Nanobody recognition of a loop on a Streptomyces lectin domain

The site on this ricin-type beta-trefoil lectin domain protein from Streptomyces posed a mixed chemical problem. Nonpolar side chains, exposed backbone groups and acidic residues lay close together, so a binder had to cover a greasy surface while satisfying the polar groups beside it. All structures and binding effects described here were computed predictions, not experimental observations.

Target sequence: MPVHGRGRASYGITALYRIRSLVSSLCLSERDGDEAGYVYQADCGSSPTYALEEQREGVYRIRSLHPVFGYGCLSVDNGSTKKGARMMDDYCGHRGNSERFRLKPAGADDCRLLQLHTNVCVSVPGGSKDKWAPVLQLPCGSGDAGQVFRLKRCPRRARYPPLPATSNN

Starting nanobody sequence: QVQLAESGGGLVQPGGSLRLSCSASGGTSSIDVMGWYRQAPGKQRELVASILLGIPDLTNYADSVKGRFTISRDNVEKRVYLEMNNLKPEDTAVYYCNAGNRFSRYWGQGTQVTVSS

This is the structural model for those sequences.
């Protein structure tokens, strides 16, 4: 089958997900008010969707597509290297490797989200089932189900058009 | 700075329809999200509908308006519409346009919607 040679199709790998905790069945989300930008678990019906934007082989930026708050990137408060620091969803490009993740499969549809700056995991501490429990960066533990999230299928590679960039400046 | 202009409010009977419009002008290149909030007397301002501008757009609705209200936007201009159908007395409020991104938000002056027999 001939390929049209007019242009190059060079797409990042992108799929849209809600990120659901395996233990609680709640989704990564944000809440309005004083703690805007911090990540919690909440009902999936009101949660944002996320795009996994591959930066290099197996390394992703997790862009939030929040229909109320706008575009952002999953990261950690102020790029912190401390265990237990709160995960944050804010605009992209300010937090370096704390905005970059490897996705480690933990089942067919389930992954741990390894954050690259200190190799910690996105975590609901203690595997809490509480709505509005905070999401933290914690050391990765193979038996901690509070670090396992359903993404329908842990992404390998997919050919999608790149998401539109947010306007900056 | 961004300026928002709302139109389309008014008085309607229960079961009626209205279409609100909001246009954004000024430095609009950083607008990611537009939407509608409402505030009834004695109540807190609440989200009604919002749209994240993209390909495709992503919409969100308050549970109380799902199936009755539709948010949409102009492809060229930073303008959004709220089609309100099957209006109920509890939809009576001042409706405010909101637009911006994660760190900057702008509000319109509001337009009154009154649903009364």
């Amino acid at each position: 089958m001939p390929v049209h040679g007019r242009g190059r199709a060079s797409y990042g790998i992108t799929a849209l997900y809600r990120i659901r905790s395996l233990v609680s069945s709640l989704c990564l989300s944000e809440r309005d008010g004083d703690e805007a930008g911090y990540v919690y678990q909440a009902d999936c019906g009101s949660s944002p969707t996320y795009a996994l934007e591959e930066q290099r082989e197996g390394v992703y930026r997790i862009r939030s597509l929040h229909p109320v708050f706008g575009y952002g990137c999953l990261s950690v408060d102020n790029g912190s290297t401390k265990k237990g620091a709160r995960m944050m969803d804010d605009y992209c490009g300010h937090r370096g490797n704390s905005e970059r993740f490897r996705l480690k499969p933990a089942g067919a549809d389930d992954c741990r989200l390894l954050q690259l700056h200190t190799n910690v995991c996105v975590s609901v501490p203690g595997g809490s089932k509480d709505k509005w429990a905070p999401v933290l960066q914690l050391p990765c533990g193979s038996g901690d189900a509070g670090q396992v999230f359903r993404l329908k299928r842990c992404p390998r590679r997919a050919r999608y058009p790149p998401l539109p960039a947010t306007s900056n400046n | 700075q961004v300026q928002l202009a709302e139109s389309g409010g008014g008085l309607v009977q229960p079961g009626g329809s209205l279409r609100l419009s909001c246009s954004a002008s000024g430095g609009t290149s950083s607008i990611d999200v537009m939407g509608w909030y409402r505030q009834a007397p004695g109540k807190q301002r609440e989200l009604v509908a919002s749209i994240l501008l993209g390909i495709p757009d992503l919409t969100n609705y308050a549970d109380s308006v799902k199936g009755r209200f539709t948010i949409s936007r102009d492809n060229v201009e930073k303008r959004v519409y709220l089609e309100m159908n099957n209006l109920k007395p509890e939809d009576t409020a001042v409706y405010y346009c909101n637009a911006g991104n994660r760190f900057s938000r702008y509000w319109g002056q509001g337009t009154q919607v009154t649903v009364s027999s």

The nanobody began with its three binding loops (CDR1, CDR2 and CDR3) gathered around the target segment from L65 to Y71. Each variant was made from, and compared with, the best design so far, called the baseline. All replacements were in the binder.

The first variant was I31L/L52F. In CDR1, I31 had no persistent contact, while L52 in CDR2 rested against target L65, G70 and Y71. The variant ranked far lower, and no reliable binding pose emerged. Since only L52 was engaged, the bulkier phenylalanine was the likelier cause.

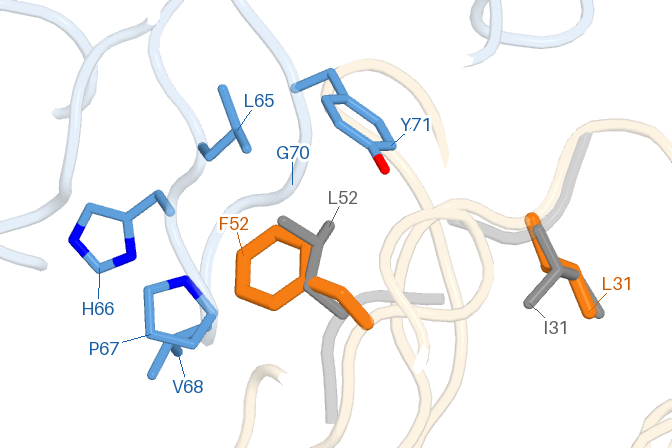
I31L/L52F near target L65, G70 and Y71, with old side chains gray, new ones orange and target residues blue. The close-ups each come from a single predicted structure, whose polar contacts are dashed; a bond that most other predictions lack is treated as absent in the text.

I31L/L52N/S104N put a polar amide at the same leucine contact and also changed S104 in CDR3, which, like I31, had no regular partner. A large predicted loss followed, with the binder's placement uncertain. Asparagine is costly to strip of water and probably made a poor cover for this largely nonpolar patch.

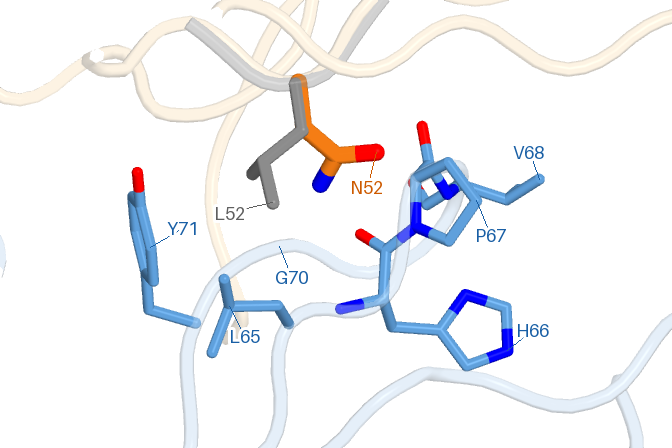
L52N beside target L65, G70 and Y71.

L58F/N101Q enlarged a CDR2 leucine that touched target L65 and lengthened a CDR3 asparagine that only grazed target F69. It ranked higher and became the baseline. F58 spread across target T49, L65 and Y160, and Q101 reached target Y91. Binder I55 also gained contact with L65 and Y160, and binder R102 with F69. The broader ring and longer amide plausibly covered surface that had been out of reach, although their contributions could not be separated.

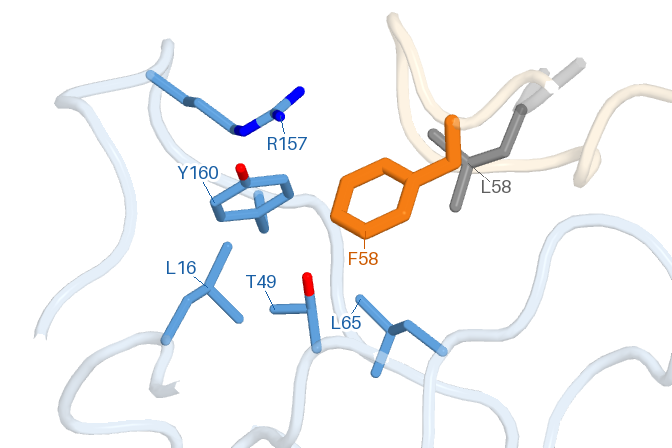
L58F among target T49, L65 and Y160.

Next came L52F/Q101N/R102K. L52 lay against target L65, G70 and Y71, Q101 met Y91, and R102 in CDR3 formed salt bridges with E30 and D89 and a backbone hydrogen bond with F69. The result was a large predicted loss. In a shifted pose, F52 additionally touched target H66 and P67, N101 lost Y91, and K102 kept the salt bridge to E30 but not to D89. Binder F103 also lost its backbone hydrogen bond to Y91. The larger ring may have displaced the binder while the shorter amide loosened CDR3, but no single replacement could be blamed.

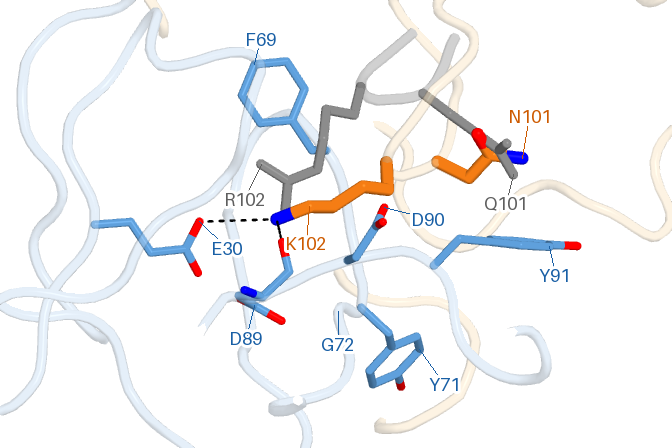
R102K and Q101N with target E30, F69, D89 and Y91.

D32Q/V33L/L53V altered residues along the central target loop. In CDR1, D32 contacted target G70 and Y71, hydrogen-bonding to the latter's backbone, and V33 touched V68. In CDR2, the backbone of L53 bonded to Y71. This variant ranked far below the baseline and had no dependable pose. Longer CDR1 side chains may have crowded the loop.

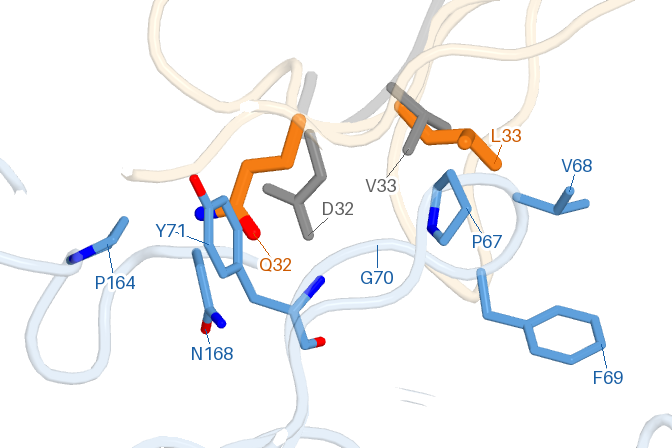
V33L and D32Q near target V68, G70 and Y71.

In V33I/R102Y, the valine against target V68 grew by a carbon, and the arginine paired with target E30 and D89 became aromatic. The predicted loss was large, and the complex could not be modelled with confidence. A neutral tyrosine cannot form those salt bridges, which offered a likely explanation, though I33 may have contributed.

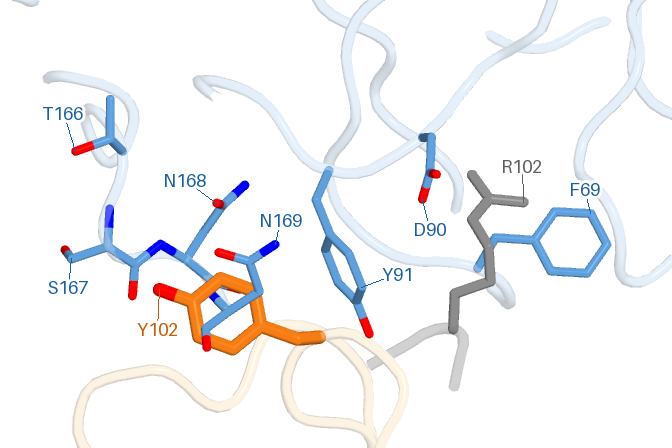
R102Y with target F69, D90 and Y91.

V33M/I51D/F103L touched all three loops. V33 met target V68, I51 brushed P67, and F103 lay against D90 and Y91, with a backbone hydrogen bond to Y91. The combination ranked far lower. Without a trustworthy pose, contacts could not explain why. Position 51 usually faces the core of a nanobody, however, so a charge there may have disturbed CDR2, while leucine at 103 offered less surface than the ring.

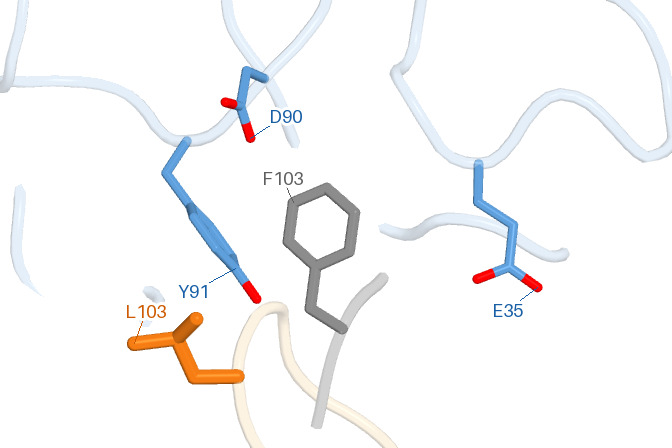
F103L beside target E35, D90 and Y91.

D32H/Q101Y/R102Y placed rings where D32 had met target G70 and Y71, Q101 had met Y91, and R102 had paired with E30 and D89. It brought a large predicted loss and no well-defined complex. Removal of the positive charge was again a plausible cause, perhaps compounded by the added bulk.

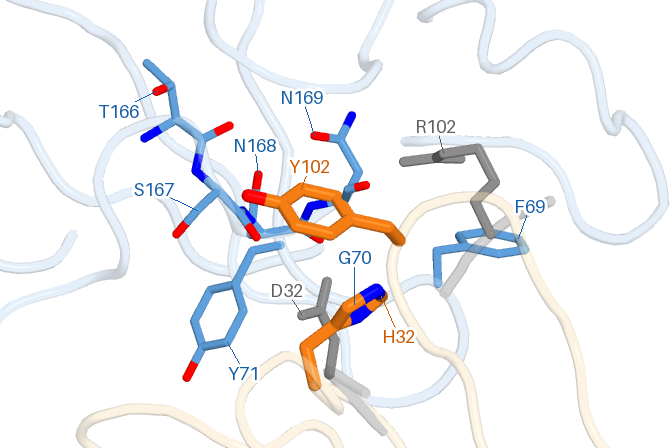
R102Y and D32H near target F69, G70 and Y71.

D32S/D57G removed two carboxylates, one bonded to the backbone of target Y71 and the other, in CDR2, only skimming target R157. The variant fell far below the baseline, with its position on the target unresolved. Serine may have been too short to preserve the contacts of D32, and glycine may have made CDR2 more flexible.

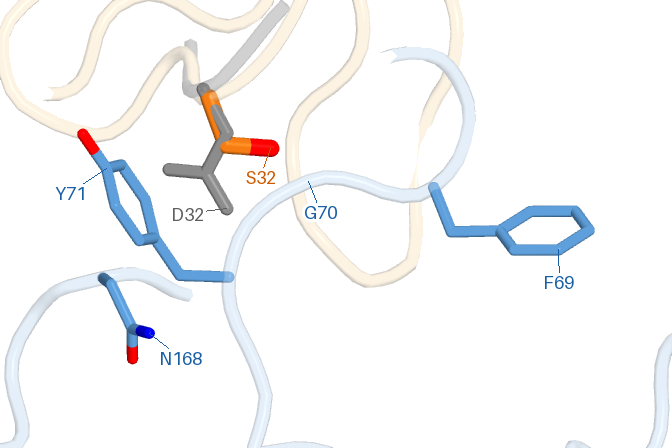
D32S with target F69, G70 and Y71.

I51V/D57T/R102K changed two CDR2 residues in marginal contact with target P67 and R157, respectively, along with the arginine that bridged target E30 and D89. This gave a predicted gain, and all three replacements joined the baseline. K102 retained both salt bridges and the backbone bond to F69, and also lay against Y91. V51 formed a backbone-to-backbone hydrogen bond with P67, while T57 had no lasting contact.

Nearby, binder P56 gained contact with target L65, and F58 with P67, whereas binder L53 lost its bond to Y71 and I55 left L65 and Y160. Lysine evidently could serve the acidic pair, so it was unlikely to explain the L52F/Q101N/R102K result alone. The gain may have come partly from CDR2 settling differently against P67.

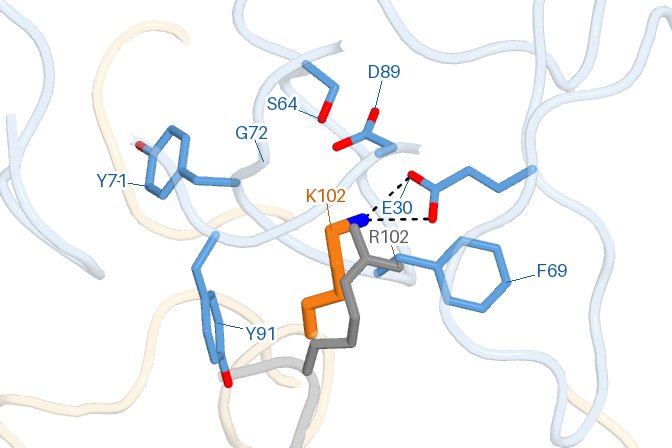
R102K among target E30, F69, D89 and Y91.

L52I/P56L/K102S altered the leucine on target L65, G70 and Y71, the proline on L65, and the lysine paired with E30 and D89. It ranked far lower and yielded no credible pose. Serine had neither the reach nor the charge to replace lysine, a likely liability, although the CDR2 replacements could also have spoiled the fit around L65.

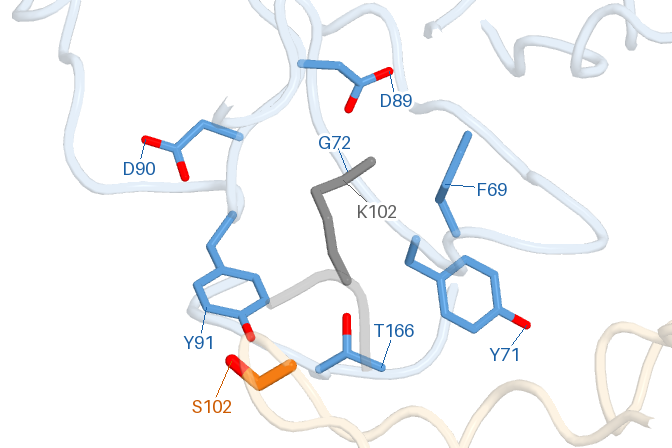
K102S near target F69, D89 and Y91.

In D32S/I55V, both original residues were near target Y71, with D32 resting on it and I55 making only glancing contact. A large loss was predicted. The binder adopted a different pose, in which S32 hydrogen-bonded to target D90 and touched Y91 and H94, while V55 grazed G93. This suggested that D32 helped to set the original orientation, and it showed that a new hydrogen bond need not mean a better design.

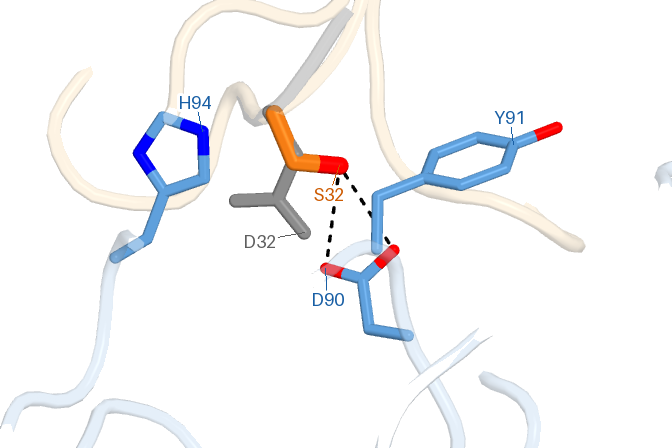
D32S with target D90, Y91 and H94.

D32I/L52V introduced nonpolar, beta-branched side chains at two positions touching target Y71, with L52 also covering L65 and G70. The variant ranked far below the baseline, and its binding geometry remained uncertain. Valine may have fallen short of the surface that leucine covered, while isoleucine removed a polar group next to the target loop.

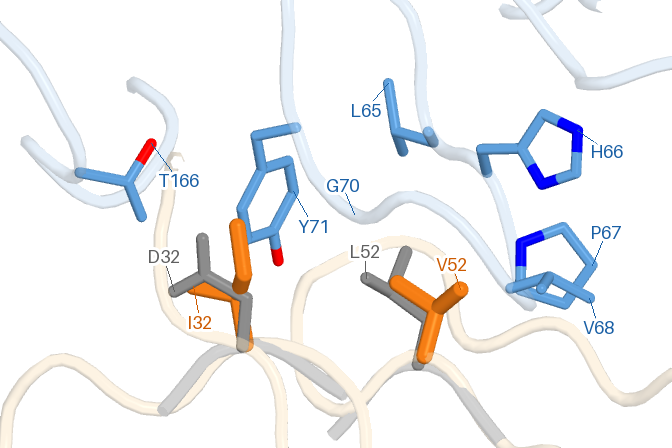
L52V and D32I near target L65, G70 and Y71.

L52F/Q101S/K102R enlarged that same leucine, shortened the glutamine on target Y91, and restored arginine in place of the lysine at target E30 and D89. The outcome was a large predicted loss, without a reliable pose. Because arginine had served in earlier baselines, suspicion fell mainly on F52, present in two previous losses, and on the reduced reach of S101.

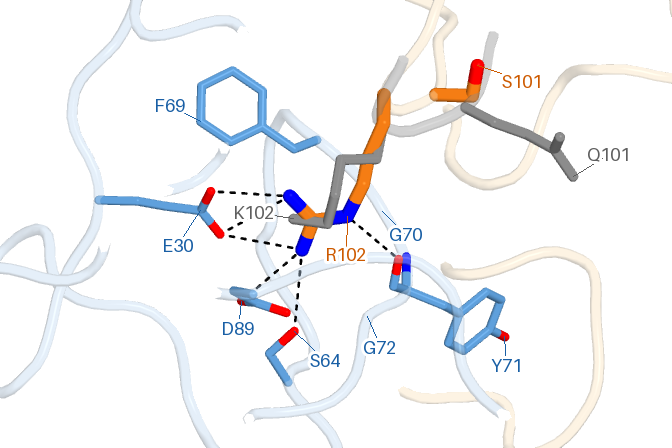
K102R and Q101S with target E30, F69 and D89.

G54A/F58I/T59P lay wholly within CDR2. G54 and T59 lightly touched target Y71 and P67, respectively, while F58 covered T49, L65 and P67. The variant ranked lower. A54 and P59 kept those faint contacts, but I58 only brushed target R18 and P67. Binder L52 and I55 gained contact with H66 and Y71, respectively, yet P56 left target L65, F103 left A36, and K102 lost its backbone bond to F69. Removal of the ring probably mattered, though proline could also have strained the backbone.

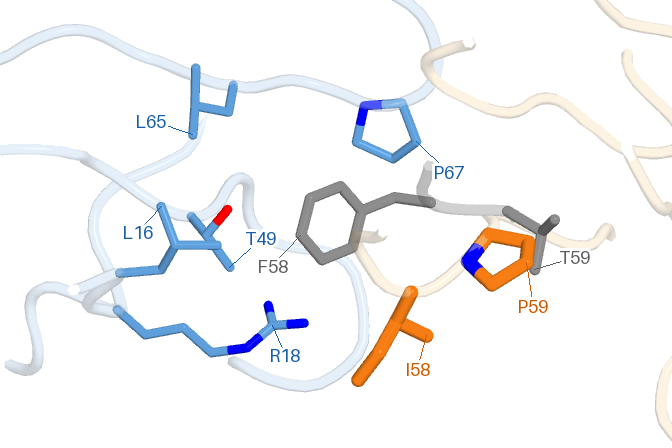
F58I and T59P near target R18, T49, L65 and P67.

The best design overall was therefore I51V/D57T/L58F/N101Q/R102K. It ranked higher than the starting nanobody, and its interface was predicted with moderate confidence.

Final sequence: QVQLAESGGGLVQPGGSLRLSCSASGGTSSIDVMGWYRQAPGKQRELVASVLLGIPTFTNYADSVKGRFTISRDNVEKRVYLEMNNLKPEDTAVYYCNAGQKFSRYWGQGTQVTVSS

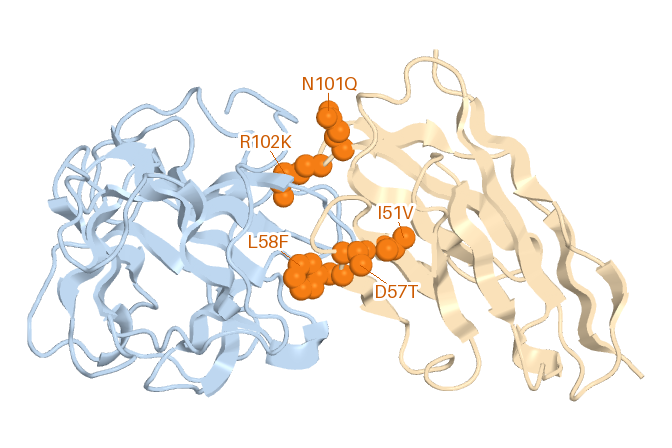
The final complex, with the target pale blue, the binder pale orange and side chains that differ from the start as orange spheres.

Taken together, the predictions favored a long, positively charged side chain at binder position 102 to pair with target E30 and D89, with lysine in the best design and arginine also workable. Beside it, they favored glutamine at 101 and phenylalanine at 103 against target Y91. The nonpolar surface around target L65 was best covered by leucine at 52 and an aromatic ring at 58, assisted by P56. Binder D32 rested on target Y71, framework residues L47 and N60 met V68, and S50, V51 and R105 hydrogen-bonded to the target backbone at P67 and V68.

The predictions disfavored variants that removed the charge at 102, introduced one at 51, or gave up the rings at 58 or 103. Every variant that replaced D32, V33 or L52 also ranked far lower, even when the replacement was conservative. Since replacements were always made in groups, these preferences rested on combinations and remained inferences for any single position.